User: The target is deoxyuridine 5'-triphosphate nucleotidohydrolase from Anaeromyxobacter sp.

Target sequence: MPVTVKVRRVGQRGPPLELPRYETDGAAGLDLRADEPVTLAPGERRLVPTGLALEIPPGHEGQVRPRSGLAVRHGVGMVNAPGTIDSDYRGEVGVVLVNHGQEPVTFARGDRIAQLVIGPVVRAELALVEDLASSGRGGGGFGSTGR

Starting minibinder: RTLLERLADRMDEYELDNFYGYLIVKLGLLGIKVTPEEVENVDVDEELLRKYFREFRKKFREWRREYRGIYRRGR

A model of the two together, with the target as the first chain:
């Protein structure tokens, strides 16, 4: 069931951090950690490096998602969510955090700042048609609900 | 439907998560304490809510565009 994702350490900003892991048996994503300390002034956004580059196998993608409740509990959001990592991307994974609050927020090196979810992707073949099959929603255009 | 519900329909889940965090902070500065569980149903002045939404949306969407595609080959 698990798929192998090769990981390479990059950036060399200090002693090796723990590799991302699932915190619980039911966790959907692997914890990503900041590879450097960062203080976000109020309203400031910053690209925070993780020190990792990935080789995601074909037929899969990575998604960098916010940690649950980060914005609502800490006033810190993730600007590049969802951060889709294509299977052929080899650069460092970074997380763009923003401080929506009125006080500085500090993350130490090694603090968890996002999560990485690996999922399968399906490639589509489009078939151009003149008509679509009827559905229970009718034939409305943009914003078809309630039209 | 409330104004907040209508505004929420104009955002995806990640933008909305950021907006709720922003809103909790802004309301807290006014002495209105709102928990994460309460924020989607908060009852606040509509003019104030529109002000916060416009301020948030302008900056946040610009930032999202700046970082769109940062995980694509060749970057």
């Amino acid at each position: 069931m698990p798929v192998t994702v090769k990981v390479r350490r990059v950036g060399q900003r200090g002693p090796p951090l723990e590799l991302p892991r699932y915190e619980t048996d039911g966790a959907a994503g692997l914890d990503l950690r900041a590879d450097e300390p960062v203080t976000l002034a109020p309203g400031e956004r910053r690209l925070v490096p993780t020190g990792l580059a990935l080789e995601i196998p074909p037929g899969h993608e990575g998604q960098v998602r916010p940690r649950s409740g980060l914005a609502v509990r800490h006033g810190v959001g993730m600007v590049n969510a969802p951060g889709t990592i294509d299977s052929d991307y080899r650069g460092e994974v970074g997380v763009v955090l923003v401080n929506h609050g009125q006080e500085p927020v500090t993350f130490a090196r090694g603090d968890r700042i996002a999560q990485l979810v690996i999922g399968p992707v399906v490639r589509a073949e489009l078939a151009l048609v003149e008509d679509l099959a009827s559905s229970g929603r009718g034939g409305g255009g943009f914003g078809s609900t309630g039209r | 439907r409330t104004l907040l519900e209508r505004l929420a329909d104009r955002m995806d889940e990640y933008e909305l998560d950021n907006f709720y965090g922003y809103l909790i902070v802004k309301l807290g500065l006014l002495g209105i304490k709102v928990t994460p569980e309460e924020v989607e149903n908060v009852d606040v002045d509509e003019e104030l809510l529109r002000k916060y939404f416009r301020e948030f949306r302008k900056k946040f969407r610009e930032w999202r565009r700046e970082y769109r595609g940062i995980y694509r080959r060749g970057r």

Model: All structures and outcomes here are computational predictions, untested in the laboratory.

User: In the first round, does Y20I+Y71S hurt binding?

Model: Yes, it is predicted to hurt, so the start remains the working design. The binder's loop residue Y71 nestles among the target's V64, G83, T84, I85, Y89, V93 and G94, hydrogen bonding to N80 and the G94 backbone. Serine keeps only I85 and Y89. Y20 merely grazes the target's V72, and I20 has no lasting contact, so the emptied pocket is the likelier cause.

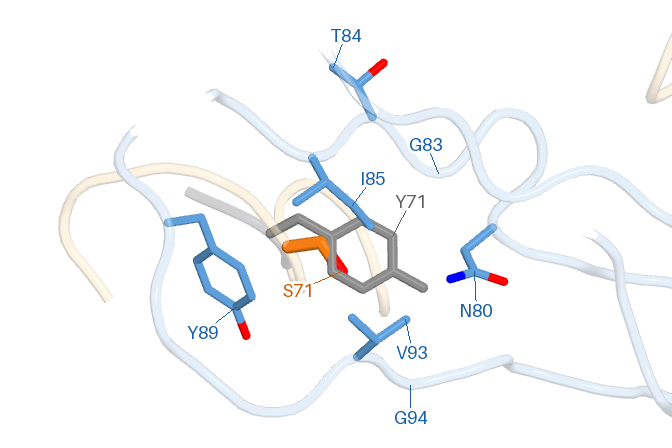
Y71S near the target's N80, I85, Y89 and G94, with the old side chain gray, the new one orange and target residues blue. Throughout, dashed lines are the polar contacts of just the one model drawn; the text goes by what most predictions agree on, which may be fewer bonds.

User: Does R6E+W63L reduce affinity?

Model: No, it raises predicted affinity, and this becomes the working design. Binder position 6, in helix 1, has no stable target contact either way. In helix 3, leucine meets the same target residues as W63, namely R45, V79 and V98, while the binder's Y67 gains contact with R45. A smaller hydrophobic side chain may fit more comfortably, though the two mutations cannot be separated.

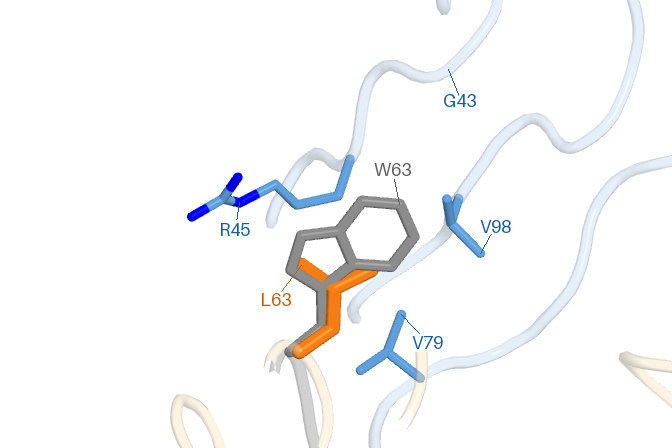
W63L beside the target's R45, V79 and V98.

User: What consequence does R64Y+Y71R have?

Model: Predicted binding becomes far weaker, and both are dropped. The variant cannot be placed reliably, so its contacts are unknown. R64, in helix 3, hydrogen bonds to the target's A81 backbone, and Y71R would put a charge into a largely nonpolar pocket. Either change could be costly.

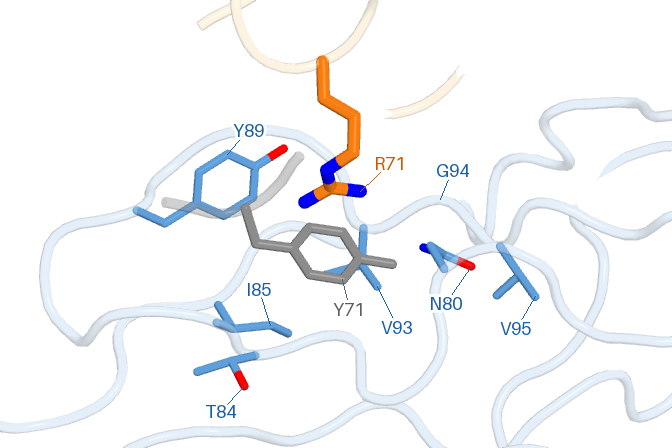
Y71R laid onto the earlier design's pose, near the target's N80, I85, Y89 and V93.

User: How does R1Y+Y71R fare against the working design?

Model: It fares far worse in the prediction, again without a dependable binding mode, and is discarded. The binder's terminal R1 only brushes the target's G146. Y71R is common to both rounds, suggesting that flexible, charged arginine cannot replace the aromatic ring.

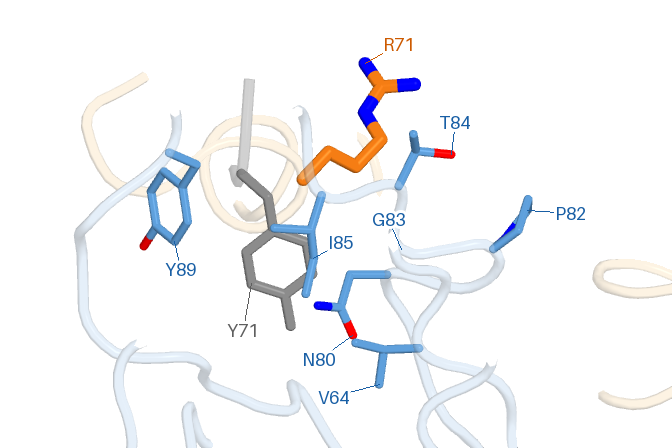
Y71R superimposed on the earlier design's pose, among the target's V64, N80, I85 and Y89.

User: Which way does affinity move with Y22I+E37Q?

Model: Downward in the prediction, so neither is kept. In helix 2, isoleucine still touches the target's H100 as Y22 does, but the binder's F56 loses its contact with that histidine. In the following loop, neutral glutamine gives up E37's salt bridge to the target's R73. Poorer packing, the lost charge pair or both could be responsible.

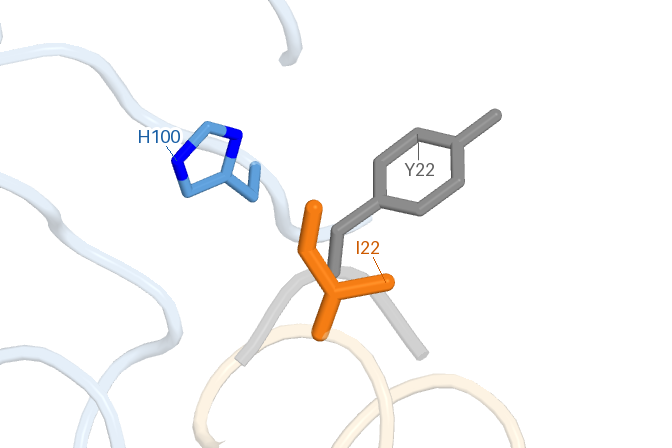
Y22I next to the target's H100.

User: Does I70E+G74N hurt binding?

Model: Yes, the predicted damage is large, and the working design stands. Both sit in the binder's tail loop, where I70 lightly touches the target's L47, N80, Y89 and V96, and G74 skims D88, Y89 and R90. No trustworthy arrangement emerges for the variant. Glutamate may be unwelcome among mostly nonpolar neighbours, or the loop may need glycine's flexibility.

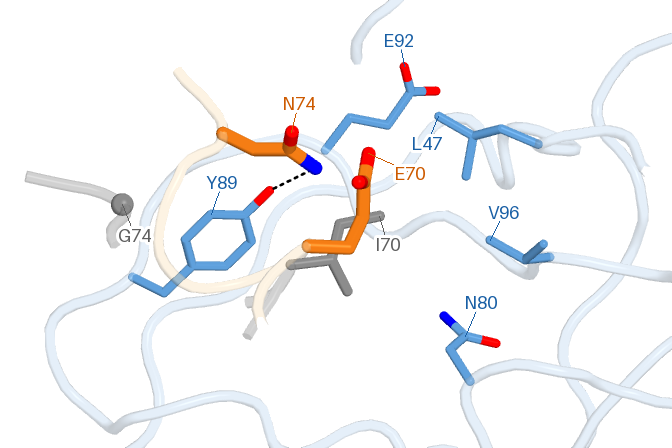
I70E+G74N with the target's L47, N80, Y89 and V96.

User: Does L63F+I70E reduce affinity?

Model: Yes, it sharply reduces predicted affinity and is set aside. The docking is too uncertain to show whether phenylalanine keeps L63's contacts with the target's R45, V79 and V98. The larger tryptophan is accommodated there in the starting design, so suspicion falls on I70E, shared with the previous round.

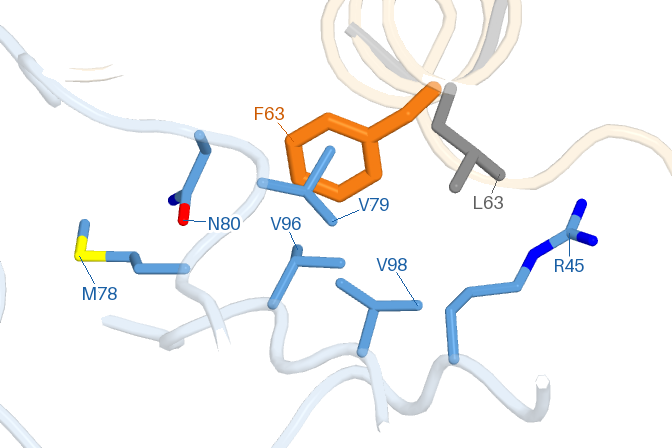
L63F laid onto the earlier design's pose, beside the target's R45, V79 and V98.

User: What does P36G+E37P do to binding?

Model: Binding is predicted to weaken, so the working design is unchanged. The binder's P36 rests against the target's V72 and R73, whereas glycine only grazes V72. Proline at 37 removes the salt bridge to R73. Moving the rigid proline along by one residue may also reshape this loop.

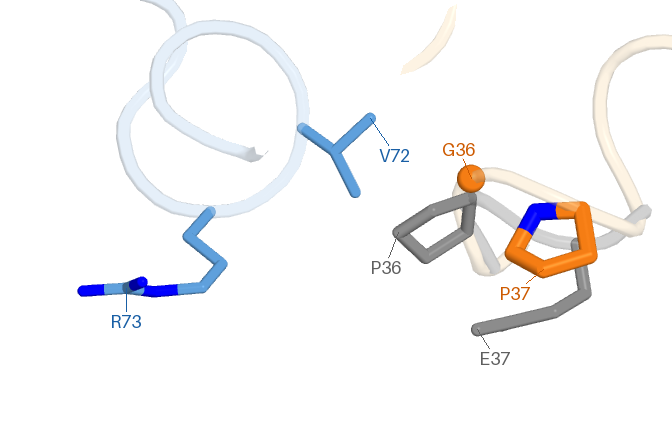
P36G+E37P facing the target's V72 and R73.

User: How does L63I compare with the working design?

Model: It is predicted to fare worse, and leucine stays. Isoleucine retains the target's R45 and V79 but no longer reaches V98, although the binder's I70 settles against the target's L47. These side chains are the same size, so shape probably matters: isoleucine branches closer to the backbone, which also suits a helix less well.

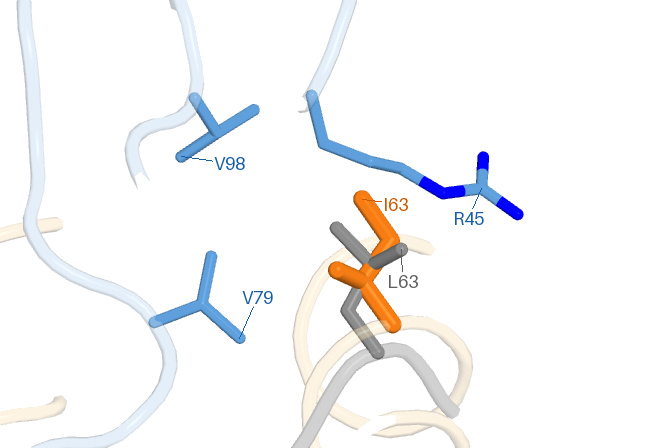
L63I with the target's R45, V79 and V98.

User: Which direction does affinity take with K26N?

Model: Upward in the prediction, and K26N joins the working design. The lysine in helix 2 has no persistent target contact, whereas asparagine hydrogen bonds to the target's H100 backbone and to Q102. Its short amide can both donate and accept hydrogen bonds, which appears to suit this polar target loop.

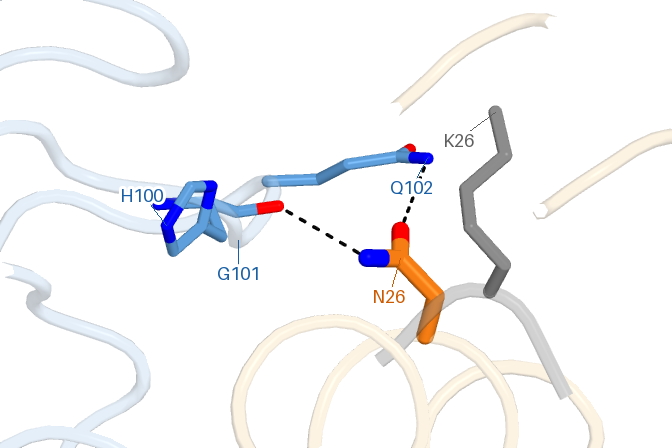
K26N beside the target's H100, G101 and Q102.

User: Does V25Y+L29H hurt binding?

Model: No, it is predicted to help, and both helix 2 mutations are carried forward. V25 touches the target's H100 and G101. Tyrosine instead lies along the target's R73, H74 and G75, hydrogen bonding to the backbone of R73 and H74. H29 keeps L29's contact with the target's Q102, while the binder's N18 loses a hydrogen bond to the target's M78 backbone. Tyrosine's reach and hydroxyl plausibly explain the gain, but histidine may contribute.

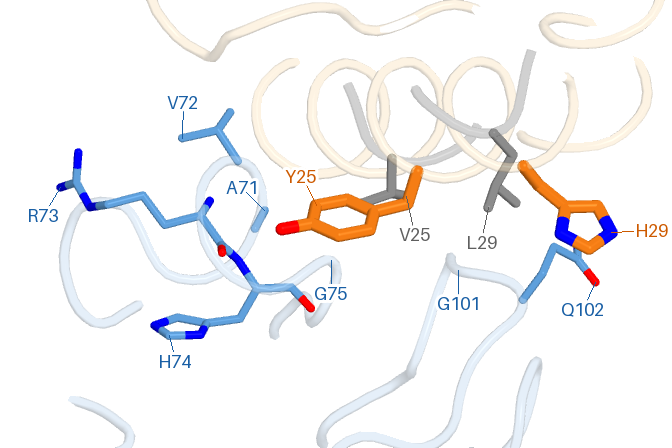
V25Y+L29H near the target's R73, H74, G75 and Q102.

User: Does G21I+N26T reduce affinity?

Model: No, predicted affinity stays about the same, and the pair is not adopted. In helix 2, isoleucine turns G21's faint contacts into packing against the target's A71, G75 and H100, but threonine loses the hydrogen bonds of N26. The binder's N18 and Y25 gain hydrogen bonds to the target backbone, while they and I24 shed some packing. Gains and losses may cancel.

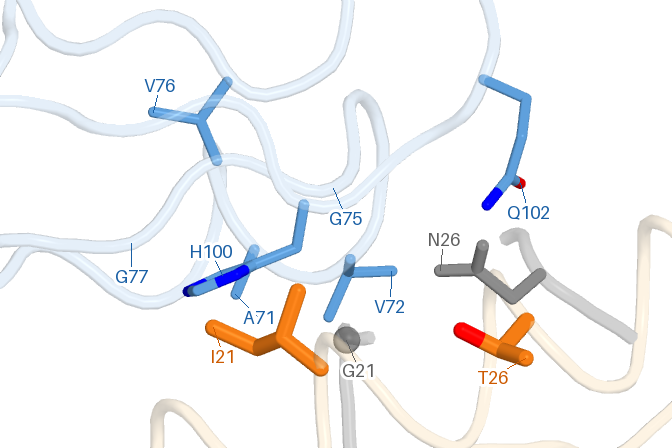
G21I+N26T with the target's A71, G75, H100 and Q102.

User: What is the consequence of N26K+L63W?

Model: Modelled binding becomes weaker, so these returns to the starting residues are dropped. Lysine forfeits the hydrogen bonds to the target's H100 and Q102. Tryptophan keeps leucine's partners, but the binder's K59 and Y67 lose hydrogen bonds to the target's G43 and R45, and F60 loses contact with H100. Despite gains at the binder's Y14 and N18, the result agrees with the earlier preference for N26, and tryptophan may also displace its neighbours.

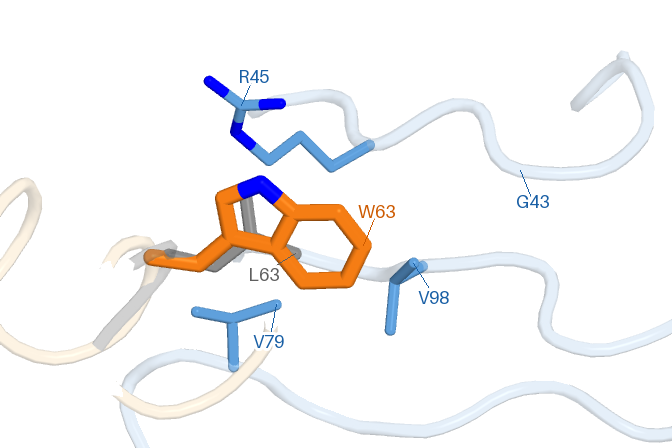
L63W near the target's G43, R45, V79 and V98.

User: How does N26D+Y67F fare?

Model: Far worse than the working design, by prediction, and it is not retained. Aspartate still hydrogen bonds to the target's Q102 but not to the H100 backbone, perhaps because it lacks asparagine's donor group. In helix 3, phenylalanine keeps Y67's packing against the target's R45 and V96 but has no hydroxyl to bond with R45. The binder's K59 also loses its bond to the target's G43. These losses do not fully explain so large a drop.

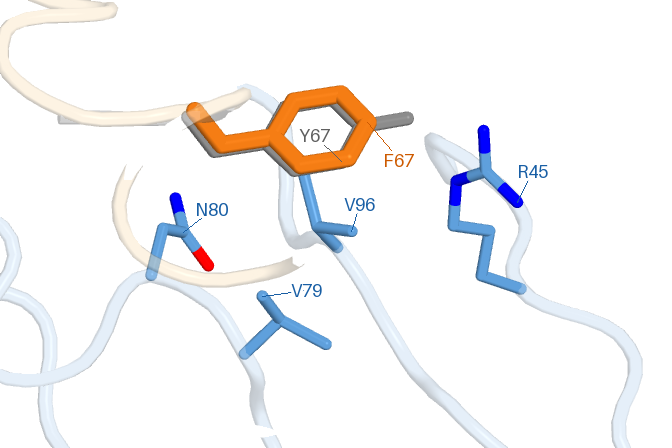
Y67F beside the target's R45 and V96.

User: Where does affinity go with N18L?

Model: Steeply downward in the prediction, with no reliable placement, so N18 stays. This helix 2 asparagine sits against the target's G77 and H100 and hydrogen bonds to the histidine. Leucine is similar in size but cannot form that bond, suggesting that polarity matters here.

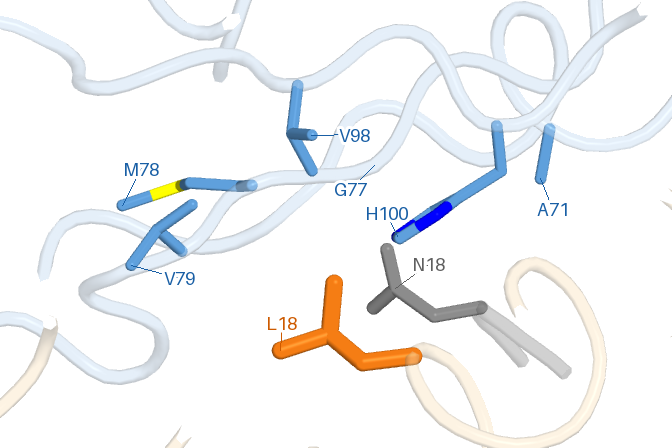
N18L near the target's G77, M78 and H100.

User: Does N18Y hurt binding?

Model: Yes, it is expected to hurt greatly, and the working design is kept. Again the binding mode is unresolved. Tyrosine can hydrogen bond, but its hydroxyl lies at the far end of a bulky ring. Together with leucine, it suggests that the space by the target's G77 and H100 needs something both compact and polar.

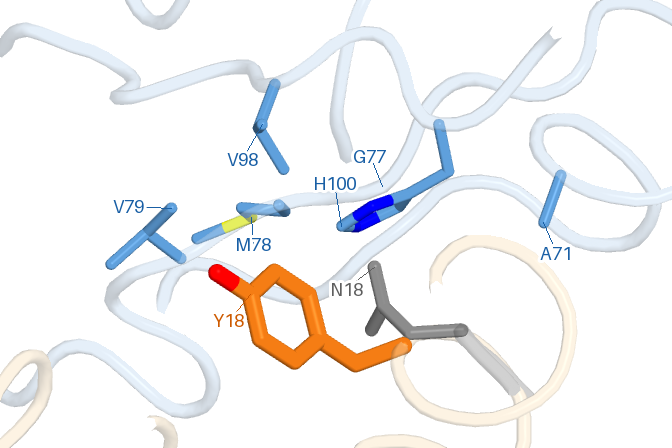
N18Y with the target's G77, M78 and H100.

User: Which design is best overall?

Model: The one carrying R6E+V25Y+K26N+L29H+W63L. It is predicted to bind far better than the start, with a confidently modelled interface.

Final sequence: RTLLEELADRMDEYELDNFYGYLIYNLGHLGIKVTPEEVENVDVDEELLRKYFREFRKKFRELRREYRGIYRRGR

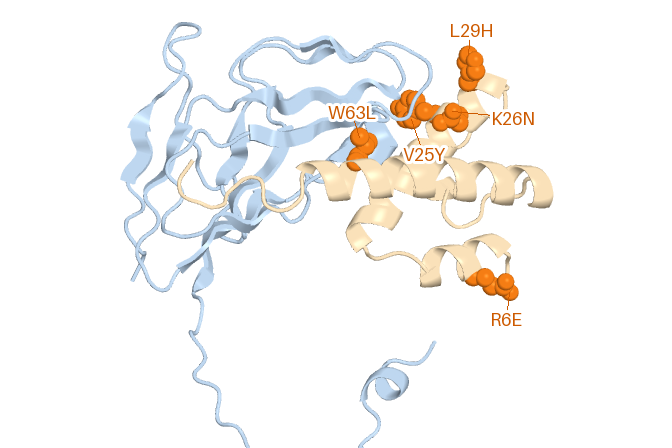
The whole final complex, with the target pale blue, the binder pale orange and side chains that differ from the start as orange spheres.

User: What does this target want from a binder?

Model: The predictions favor an interface carried by helix 2, helix 3 and the tail loop. Helix 2 wants a compact amide at 18 for the target's H100, asparagine at 26 for the H100 backbone and Q102, and probably tyrosine at 25 for the backbone of R73 and H74. Helix 3 favors leucine at 63 against the target's R45, V79 and V98, with Y67 bonding to R45 and E66 forming a salt bridge to it. The tail favors tyrosine at 71, filling the pocket around the target's I85, Y89 and V93 while hydrogen bonding to N80 and G94.

The clearest things to avoid are leucine or tyrosine at 18 and isoleucine at 63. Paired mutations also argue, less directly, against serine or arginine at 71, glutamate at 70, replacing the loop's P36 and E37, and stripping hydrogen bonding groups from 26 and 67 together.